The target is a transmembrane protein from Candidatus Magnetomorum sp. HK-1, possibly shown as a single domain.

Target sequence: MFSNRLYKILLFLIICLPAHALAQDRAQLMKAGFIAKFVQFTTWPAELSNQSDEFLITVIGKGSIHGVFEKLFKNKKFKDSPIKVKHISKVDDINNPNILFITRDMSSELNNIFEKIRNKSIMTVSDTDGFCKKGVLINFYITDKGTLHFELNSTVIKQTPLKINLLLLEIARVIH

Starting nanobody, numbered sequentially along the chain shown: EVQLVESGGGLVQAGGSLRLSCVASGITIKDSFLAWYRQPPGNERDWVATILWDVTYYADSVKGRFTVSRDNAKNTLYLQMNSLEPEDTATYYCWDMWKNIWGQGTLVTVSS

Predicted structure:
């Protein structure tokens, strides 16, 4: 009698943990798919982009999303170039990537990041509430229906050297 | 205008199979990131399966039983559902991730 209740409590705890972890992994996989679309609709002007033979995605901050990107992009190309994923923790280590993914823990460093990358052809992407309003170009969010979507800062579009297809503006939640 | 239209739902006995279709217009299915969701009676919509490029991904509750595929010539997404259980009873929706557009759904009822 007593052991039967304990077994049910333990079984419930075990079942909940794996399901939660799988939901986070799915969201991170979908972000990689969206990033591929963002690249499809964006042109990096050759004069202002890095001169590497690699398409560089840099993740700055804590977390595991860089590992998801490394796995999914391993045998893929953006703009006919092999994709390289770098993970850094310091603003000074930003070295002219094509895409800079900015994690939640970098909230206090946003202004320093924007100053470091001013006038460069860098697509900034985040998944943290409020980052788009603060100047990140593209920010992922979860809709009230539990689906992944993105918002886009229209002021940053006007300031960036990137050439962004207007279709992105029609699809995105537009900020500013 | 983008539209997604689901079909193929119906009543089926437990252990049976059903294939759902999602016909797209206004988008090209080959270039789309698409998903299947389902809404059990009285519950929220739950994710079922996603197709990104040639990669498919499934909820644990349907893995090994359901298969997502597409037919580019017919501009159609499919969900093949095998070994159906009463817990699979729901309205099934097709969703375009990129445009954030839903179909109107197709009802699947699995009797025990």
């Amino acid at each position: 009698m007593f052991s039967n209740r304990l077994y049910k409590i333990l079984l419930f705890l075990i079942i909940c943990l794996p399901a939660h972890a799988l939901a986070q992994d799915r969201a991170q996989l979908m972000k990689a798919g969206f990033i591929a679309k963002f690249v499809q609709f964006t042109t990096w002007p050759a004069e202002l982009s890095n001169q590497s033979d690699e398409f560089l995605i840099t993740v700055i901050g804590k977390g595991s999303i860089h590992g998801v990107f490394e796995k999914l992009f391993k045998n893929k190309k953006f703009k006919d170039s092999p994709i390289k994923v770098k993970h850094i923790s310091k603003v000074d280590d930003i070295n002219n990537p094509n895409i800079l993914f900015i994690t939640r823990d970098m909230s206090s460093e946003l202004n320093n990041i924007f100053e470091k990358i001013r006038n460069k052809s860098i697509m900034t992407v985040s998944d943290t509430d409020g980052f788009c309003k603060k100047g990140v170009l593209i920010n992922f969010y979860i809709t009230d229906k539990g689906t992944l979507h993105f918002e886009l800062n229209s002021t940053v579009i006007k300031q960036t050297p990137l050439k962004i297809n207007l279709l992105l503006l029609e699809i995105a939640r537009v900020i500013h | 205008e983008v539209q997604l239209v689901e079909s193929g739902g119906g009543l089926v006995q437990a252990g049976g199979s059903l294939r759902l279709s999602c016909v797209a217009s206004g988008i090209t299915i080959k270039d789309s990131f698409l998903a299947w969701y389902r809404q059990p009676p009285g519950n929220e919509r739950d994710w079922v399966a996603t197709i990104l490029w040639d990669v498919t991904y499934y909820a644990d509750s349907v893995k090994g039983r359901f298969t997502v595929s597409r037919d580019n010539a017919k501009n159609t997404l499919y969900l093949q559902m095998n070994s159906l259980e009463p817990e699979d009873t729901a309205t099934y929706y097709c969703w375009d991730m990129w445009k954030n557009i839903w179909g109107q759904g197709t009802l699947v009822t699995v009797s025990s």

All structures and binding outcomes described here are computed, and none has been measured.

The first variant carries one mutation, methionine 97 to tryptophan, in CDR3. Its predicted affinity is essentially unchanged, so the parent sequence stays as it is. In the parent, Met97 packs against Met30 and Phe34 on a helix of the target. Trp97 keeps both contacts and adds Gly33, while the binder's Thr50 gains contact with Leu29 and its Arg45 no longer sits near the like-charged Lys145. The larger aromatic side chain evidently fits here, but the extra contact brings no net predicted benefit.

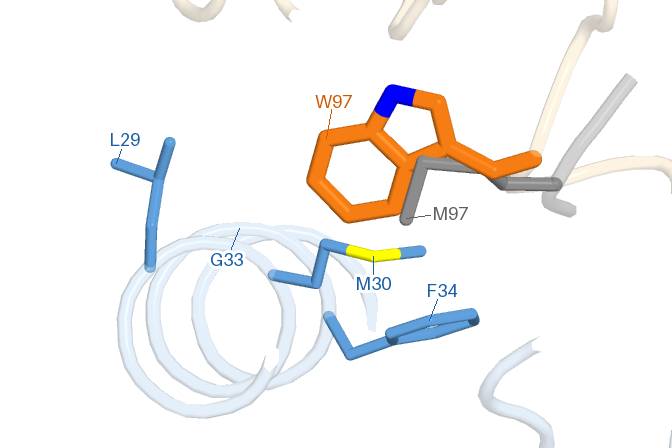
Close-up of methionine 97 to tryptophan, with the old side chain in gray, the new one in orange and target residues Leu29, Met30, Gly33 and Phe34 in blue. Throughout, dashed lines are the polar contacts of just the one model drawn; the text goes by what most predictions agree on, which may be fewer bonds.

The next variant combines serine 32 to glutamate in CDR1 with tryptophan 98 to phenylalanine in CDR3. It is expected to be a stronger binder than the parent sequence, by a clear margin, and becomes the new parent. Ser32 makes no steady contact with the target, whereas Glu32 forms a salt bridge with Lys37. Phe98 keeps the whole set of contacts made by Trp98: Phe34, Lys37, Phe38, Phe41, Phe150, Leu168 and Ile171. The new charge pairing is a plausible source of the gain, although the two mutations are not separated.

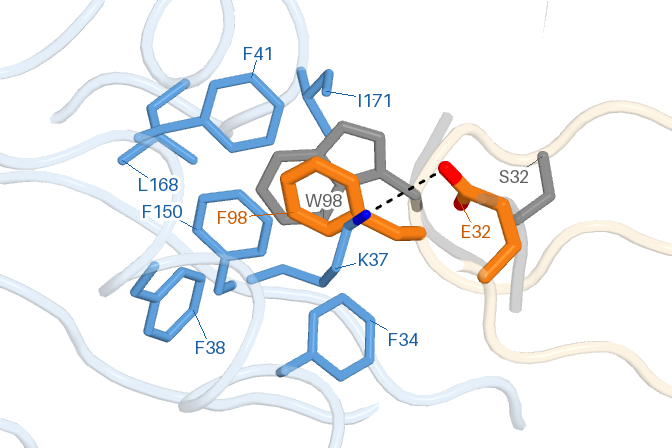
Close-up of tryptophan 98 to phenylalanine and serine 32 to glutamate, with target residues Phe34, Lys37, Phe38, Phe41, Phe150, Leu168 and Ile171.

Phenylalanine 33 to histidine, in CDR1, is then paired with phenylalanine 98 to isoleucine. Together they are predicted to weaken binding severely, and the parent sequence is kept. In the parent, Phe33 packs on Gly33, Ala36 and Lys37 of the target, and Phe98 fills the greasy pocket described above. The variant has no reliable modelled placement, so its new contacts cannot be read. Both mutations take a large hydrophobic ring away from an apolar surface, which probably contributes, but their separate shares are unknown.

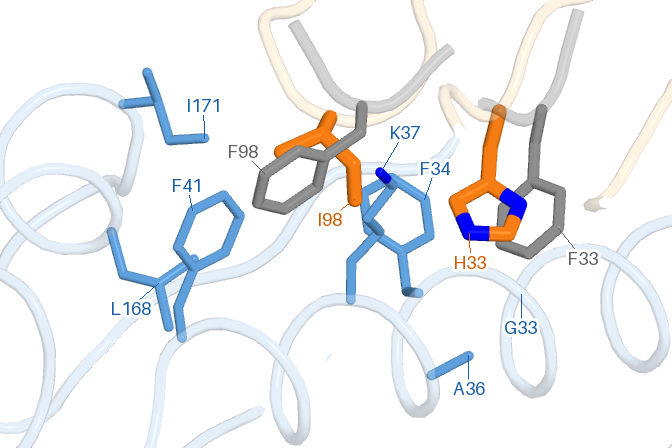
Close-up of phenylalanine 98 to isoleucine and phenylalanine 33 to histidine, with target residues Gly33, Phe34, Ala36, Lys37, Phe41, Leu168 and Ile171.

Isoleucine 98 appears again in the following variant, this time alongside aspartate 31 to serine in CDR1. Here too the combination is predicted to be very damaging, and the parent sequence does not change. Asp31 bonds to the target's Lys37 through its backbone, not its side chain, and Phe98 occupies the pocket around Phe41 and Leu168. The model again gives no dependable placement. A smaller, non-aromatic side chain at position 98 may fill that pocket poorly, though this pair does not isolate the effect.

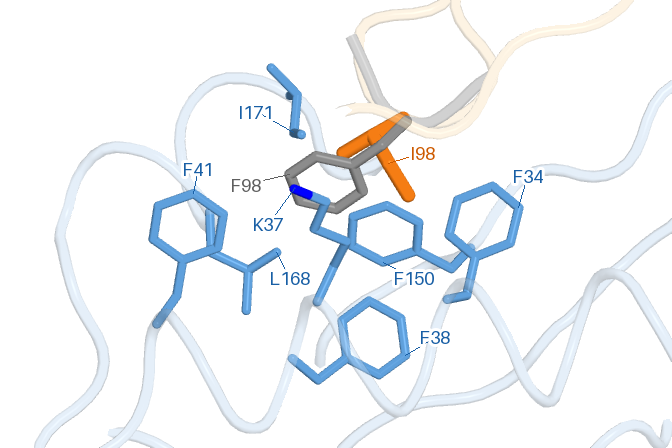
Close-up of phenylalanine 98 to isoleucine, with target residues Phe34, Lys37, Phe38, Phe41, Phe150, Leu168 and Ile171.

Tyrosine 57 to tryptophan, a single mutation in CDR2, is predicted to be tolerated: binding is about level with the parent sequence, which is retained. Tyr57 rests on Leu29 of the target, and Trp57 does the same while also reaching Leu72. Nearby, Phe33 of the binder exchanges Ala36 for Met30 and Phe34, and Leu52 touches Gly33. The bulkier ring appears to gain surface without improving the overall fit.

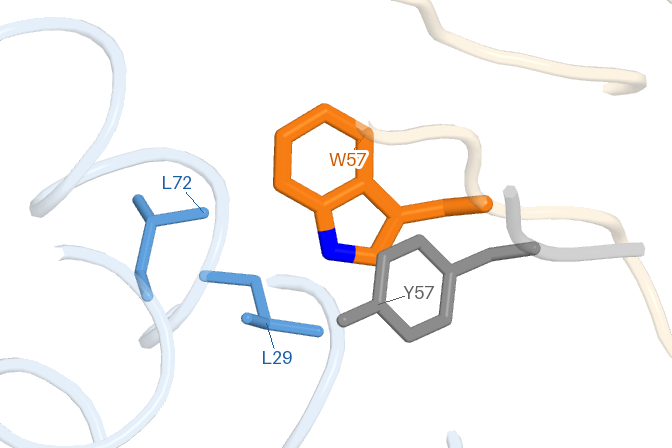
Close-up of tyrosine 57 to tryptophan, with target residues Leu29 and Leu72.

Four mutations come together next: aspartate 31 to tyrosine, glutamate 32 to arginine and phenylalanine 33 to tryptophan in CDR1, with tyrosine 57 to tryptophan in CDR2. This variant greatly underperforms the parent sequence in silico and is set aside. The parent's Glu32 forms a salt bridge with Lys37, and Phe33 packs alongside it. No trustworthy interface is modelled for the variant. Arginine at position 32 would bring a positive charge towards a positively charged lysine, a likely problem, but the other changes in CDR1 could matter just as much.

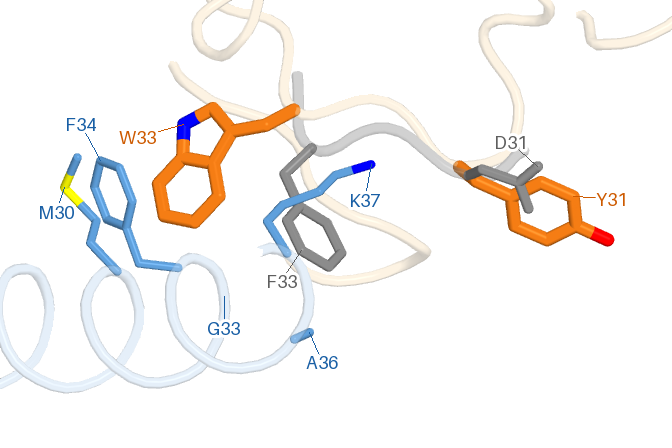
Close-up of phenylalanine 33 to tryptophan and aspartate 31 to tyrosine, with target residues Met30, Gly33, Phe34, Ala36 and Lys37.

A milder change at the same position, glutamate 32 to glutamine, is tested with tyrosine 57 to tryptophan. Predicted affinity barely moves, and the parent sequence stands. Gln32 replaces the salt bridge to Lys37 with a hydrogen bond, and Trp57 again touches Leu29 and Leu72. Around them, Phe33 and Trp47 gain contact with Met30, while the backbone bond from Asp31 and the contact between Met97 and Phe34 disappear. A polar, uncharged partner for the lysine seems acceptable in this setting.

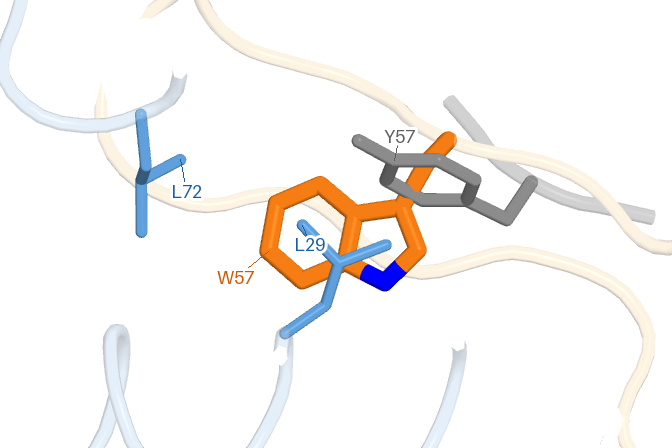
Close-up of tyrosine 57 to tryptophan, with target residues Leu29 and Leu72.

Another variant returns two positions to their starting residues, glutamate 32 to serine and phenylalanine 98 to tryptophan, and adds leucine 52 to isoleucine and tryptophan 53 to leucine in CDR2. It is expected to be a weaker binder than the parent sequence, which remains in place. Ser32 loses the salt bridge with Lys37. Leu53 holds on to Leu72 and Phe73 but gives up Ala36 and Lys76, both of which Trp53 covers. Ile52 still packs on Leu29, and Trp98 makes the same contacts as Phe98. The lost charge pairing and the smaller side chain at position 53 are both reasonable suspects.

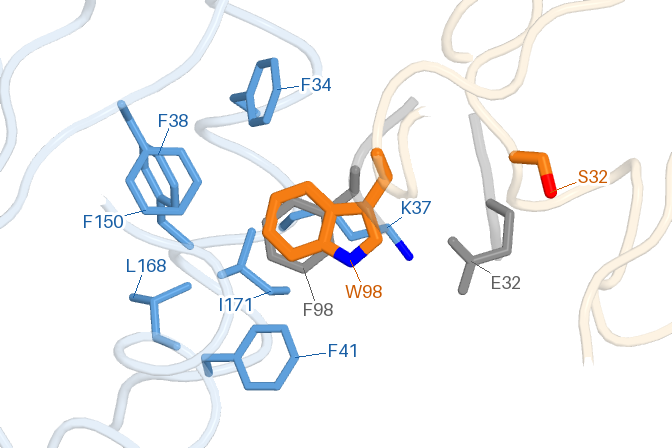
Close-up of phenylalanine 98 to tryptophan and glutamate 32 to serine, with target residues Phe34, Lys37, Phe38, Phe41, Phe150, Leu168 and Ile171.

Phenylalanine 98 to aspartate, made alone, is predicted to be highly damaging, so the parent sequence is unchanged. The modelled pose is a different one. Asp98 forms a salt bridge with Lys37 and contacts Gln40, including a hydrogen bond, but the packing of Phe98 on Phe34, Phe41, Leu168 and Ile171 is gone. A charged side chain is poorly suited to a largely hydrophobic pocket, and one salt bridge does not appear to compensate.

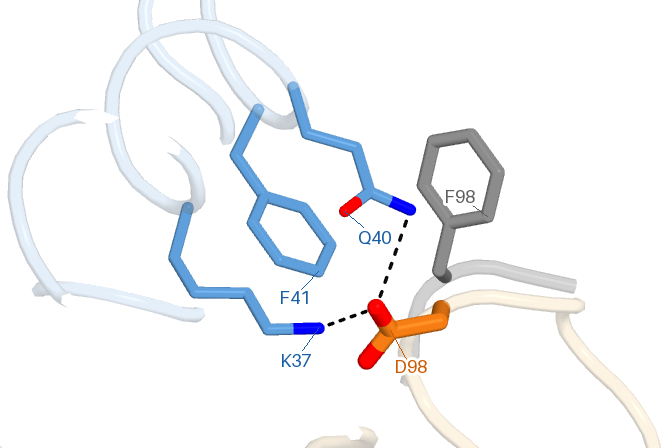
Close-up of phenylalanine 98 to aspartate, with the old binder laid onto the new pose and target residues Lys37, Gln40 and Phe41.

The following variant joins aspartate 54 to glutamine, valine 55 to phenylalanine and tyrosine 57 to glutamate in CDR2 with phenylalanine 98 to tyrosine in CDR3. Predicted binding falls sharply, and the parent sequence is kept. Before the change, Asp54 forms a salt bridge with Lys76, Val55 packs on Leu72, Tyr57 on Leu29, and Phe98 in its pocket. The replacements have no confident modelled position. Losing the negative charge opposite Lys76 may hurt, but with four mutations at once no single cause can be named.

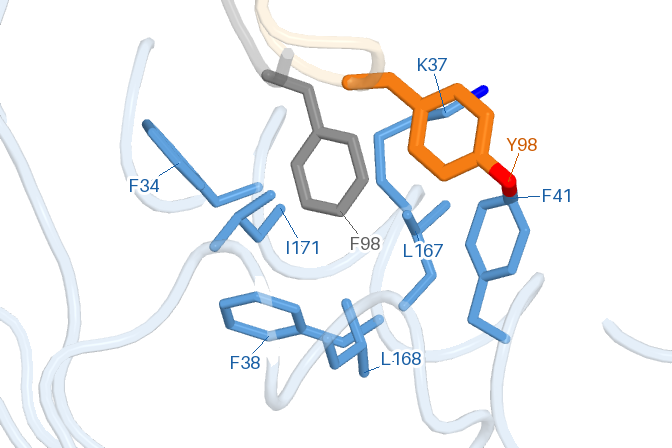
Close-up of phenylalanine 98 to tyrosine, with target residues Phe34, Lys37, Phe38, Phe41, Leu167, Leu168 and Ile171.

Valine 55 to alanine and tyrosine 57 to leucine in CDR2 are next combined with methionine 97 to leucine and lysine 99 to alanine in CDR3. This variant is predicted to strengthen binding by a large margin and becomes the new parent sequence. The pose shifts. Leu57 packs on Leu22, Asp25, Arg26 and Leu29, where Tyr57 reaches only Leu29. Ala55 moves from Leu72 to Leu29, Leu97 keeps Met30 and Phe34, and Ala99 removes a positive charge that sat near the target's Lys37. Phe33 now rests on Leu29 and Met30, and Glu32 packs on Lys37 as well as pairing with it. Closer hydrophobic packing by the smaller CDR2 side chains is a sensible explanation, but the credit belongs to the group.

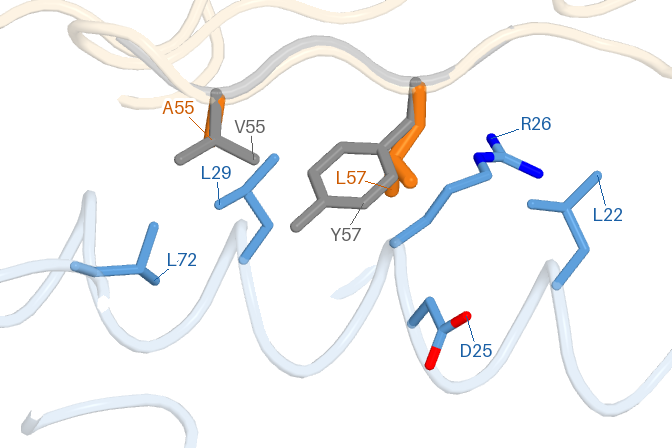
Close-up of tyrosine 57 to leucine and valine 55 to alanine, with the old binder laid onto the new pose and target residues Leu22, Asp25, Arg26, Leu29 and Leu72.

Phenylalanine 33 to histidine is then joined by aspartate 54 to asparagine, leucine 57 to tyrosine and tyrosine 58 to asparagine. The set is predicted to weaken binding greatly, and the parent sequence is retained. His33 still packs on Leu29 and Met30, and positions 54 and 58 make little or no contact either before or after. The clearest change is at position 57, where Tyr57 keeps Leu29 but loses Leu22, Asp25 and Arg26. Ala55 also leaves Leu29. Reduced packing around this helix probably contributes, though the mutations are not tested apart.

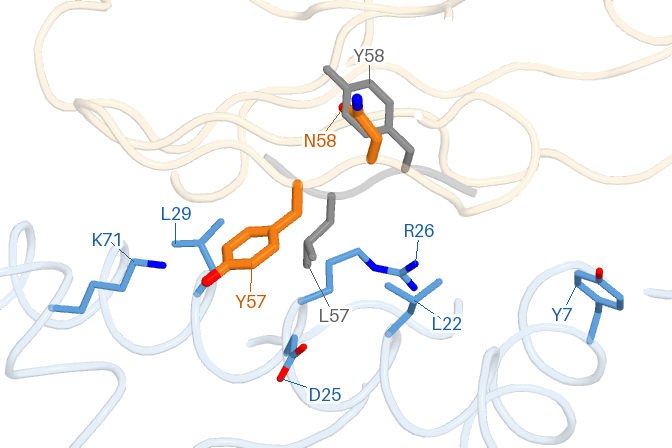
Close-up of leucine 57 to tyrosine and tyrosine 58 to asparagine, with target residues Tyr7, Leu22, Asp25, Arg26, Leu29 and Lys71.

Glutamate 32 to tryptophan, phenylalanine 33 to isoleucine, leucine 57 to aspartate and leucine 97 to tyrosine make up another variant. It is expected to be a far weaker binder, leaving the parent sequence in place. Trp32 still packs on Lys37 but cannot form the salt bridge. Ile33 exchanges Leu29 for Gly33 and Phe34, Asp57 retains only Arg26, and Tyr97 adds Leu148. The pose shifts, and Trp47 and Trp95 lose contacts with Leu22 and Met30. Swapping a greasy side chain for a charged one at position 57 is a probable contributor, not a proven one.

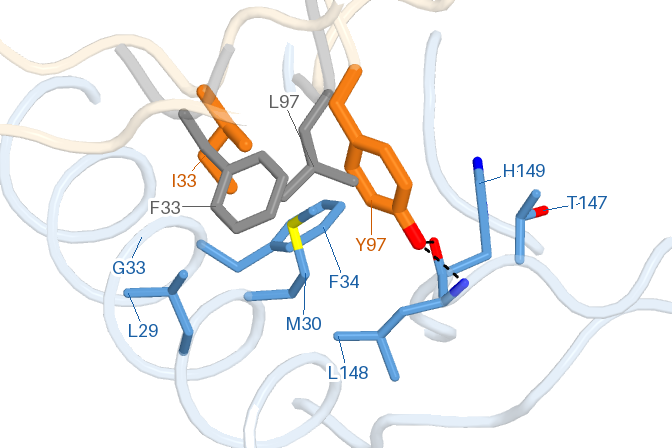
Close-up of leucine 97 to tyrosine and phenylalanine 33 to isoleucine, with target residues Leu29, Met30, Gly33, Phe34, Thr147, Leu148 and His149.

Leucine 57 to isoleucine is a small change made on its own, yet predicted affinity is much lower and the parent sequence holds. Ile57 keeps Asp25, Arg26 and Leu29 but loses Leu22. Glu32 no longer packs on Lys37, and Ala55 no longer touches Leu29. The two side chains are equally greasy, so their different shape is the likely issue, although these modest contact losses do not fully account for so large a drop.

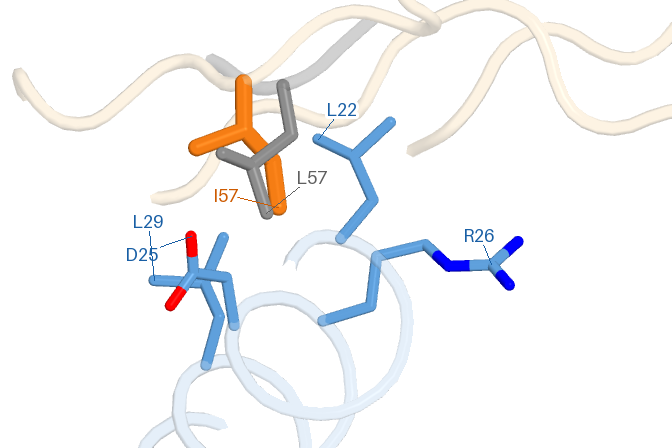
Close-up of leucine 57 to isoleucine, with target residues Leu22, Asp25, Arg26 and Leu29.

Phenylalanine 33 to tyrosine, again a single mutation, is predicted to be advantageous. The improvement is clear, and Tyr33 enters the parent sequence. Like Phe33, it packs on Leu29 and Met30. The aromatic ring is preserved and a polar hydroxyl is added, but no new contact is seen for that group, so the modelled contacts leave the gain unexplained.

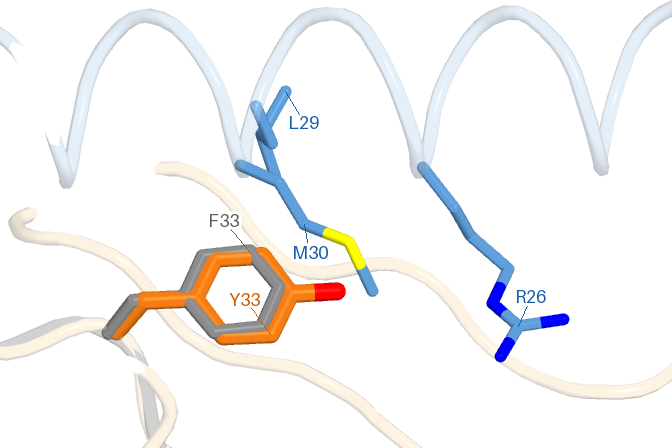
Close-up of phenylalanine 33 to tyrosine, with target residues Arg26, Leu29 and Met30.

Tyrosine 33 to asparagine is paired with phenylalanine 98 to tyrosine. The variant falls far below the parent sequence in predicted binding and is not adopted. Asn33 makes a hydrogen bond to the backbone of Leu29 but gives up the packing on Leu29 and Met30. Tyr98 stays against Phe34, Lys37, Phe41 and Ile171 while losing Leu168. The loss of an aromatic ring at position 33 is a plausible cause, but the change at position 98 may share the blame.

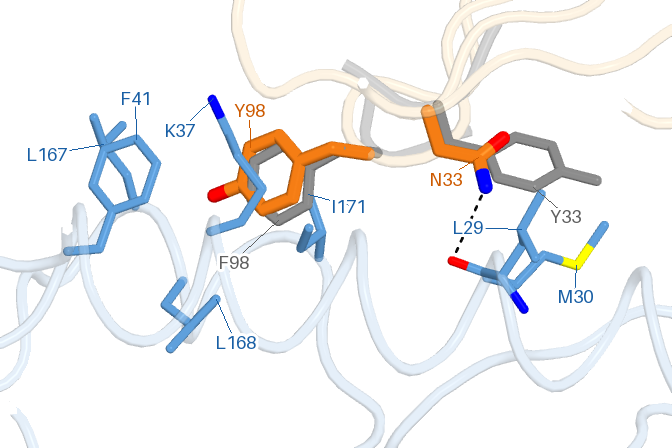
Close-up of phenylalanine 98 to tyrosine and tyrosine 33 to asparagine, with target residues Leu29, Met30, Lys37, Phe41, Leu167, Leu168 and Ile171.

The best design overall is therefore the parent sequence carrying Glu32, Tyr33, Ala55, Leu57, Leu97, Phe98 and Ala99. It is predicted to bind far more strongly than the starting nanobody.

Best design sequence: EVQLVESGGGLVQAGGSLRLSCVASGITIKDEYLAWYRQPPGNERDWVATILWDATLYADSVKGRFTVSRDNAKNTLYLQMNSLEPEDTATYYCWDLFANIWGQGTLVTVSS

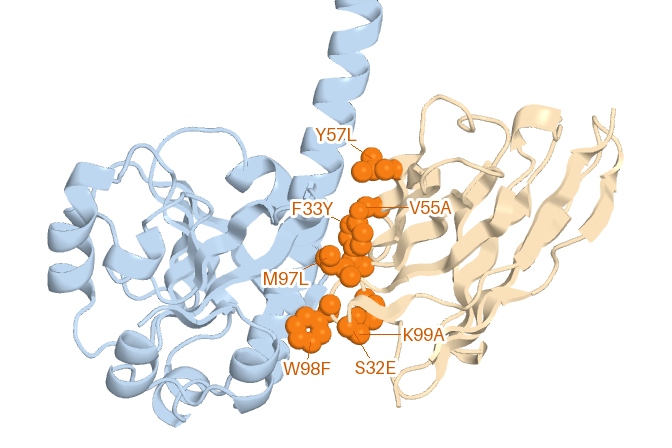
The whole complex of the best design, with the target in pale blue, the binder in pale orange and the side chains that differ from the start as orange spheres.

Taken together, the predictions favor a binder that lays hydrophobic side chains along the target's helical surface and places a negative charge beside Lys37. Position 98 carries the pocket formed by Phe34, Lys37, Phe41, Leu168 and Ile171. Phenylalanine is the favored residue there, and aspartate alone is very damaging. Isoleucine and tyrosine appear only in variants that fare badly, always with other mutations, so the case against them is weaker.

Position 57 favors leucine, which packs on Leu22, Asp25, Arg26 and Leu29. Isoleucine alone costs much of the predicted affinity, while tyrosine and aspartate do poorly in mixed sets. Position 33 favors an aromatic ring over Leu29 and Met30, with tyrosine ahead of phenylalanine. Tryptophan, histidine, isoleucine and asparagine there all occur in losing combinations.

At position 32, glutamate pairs with Lys37, and glutamine seems an acceptable substitute in the one context tried. Arginine, serine and tryptophan accompany losses that other mutations may share. Position 97 suits a hydrophobic side chain against Met30 and Phe34, and tryptophan in place of the original methionine changes little. Trp53, which covers Ala36, Leu72, Phe73 and Lys76, is best kept on present evidence. Small alanines at positions 55 and 99 belong to the most successful group of mutations, but their individual value remains untested. The main things to avoid are a charge in the pocket at position 98 and, more tentatively, a positive charge facing Lys37.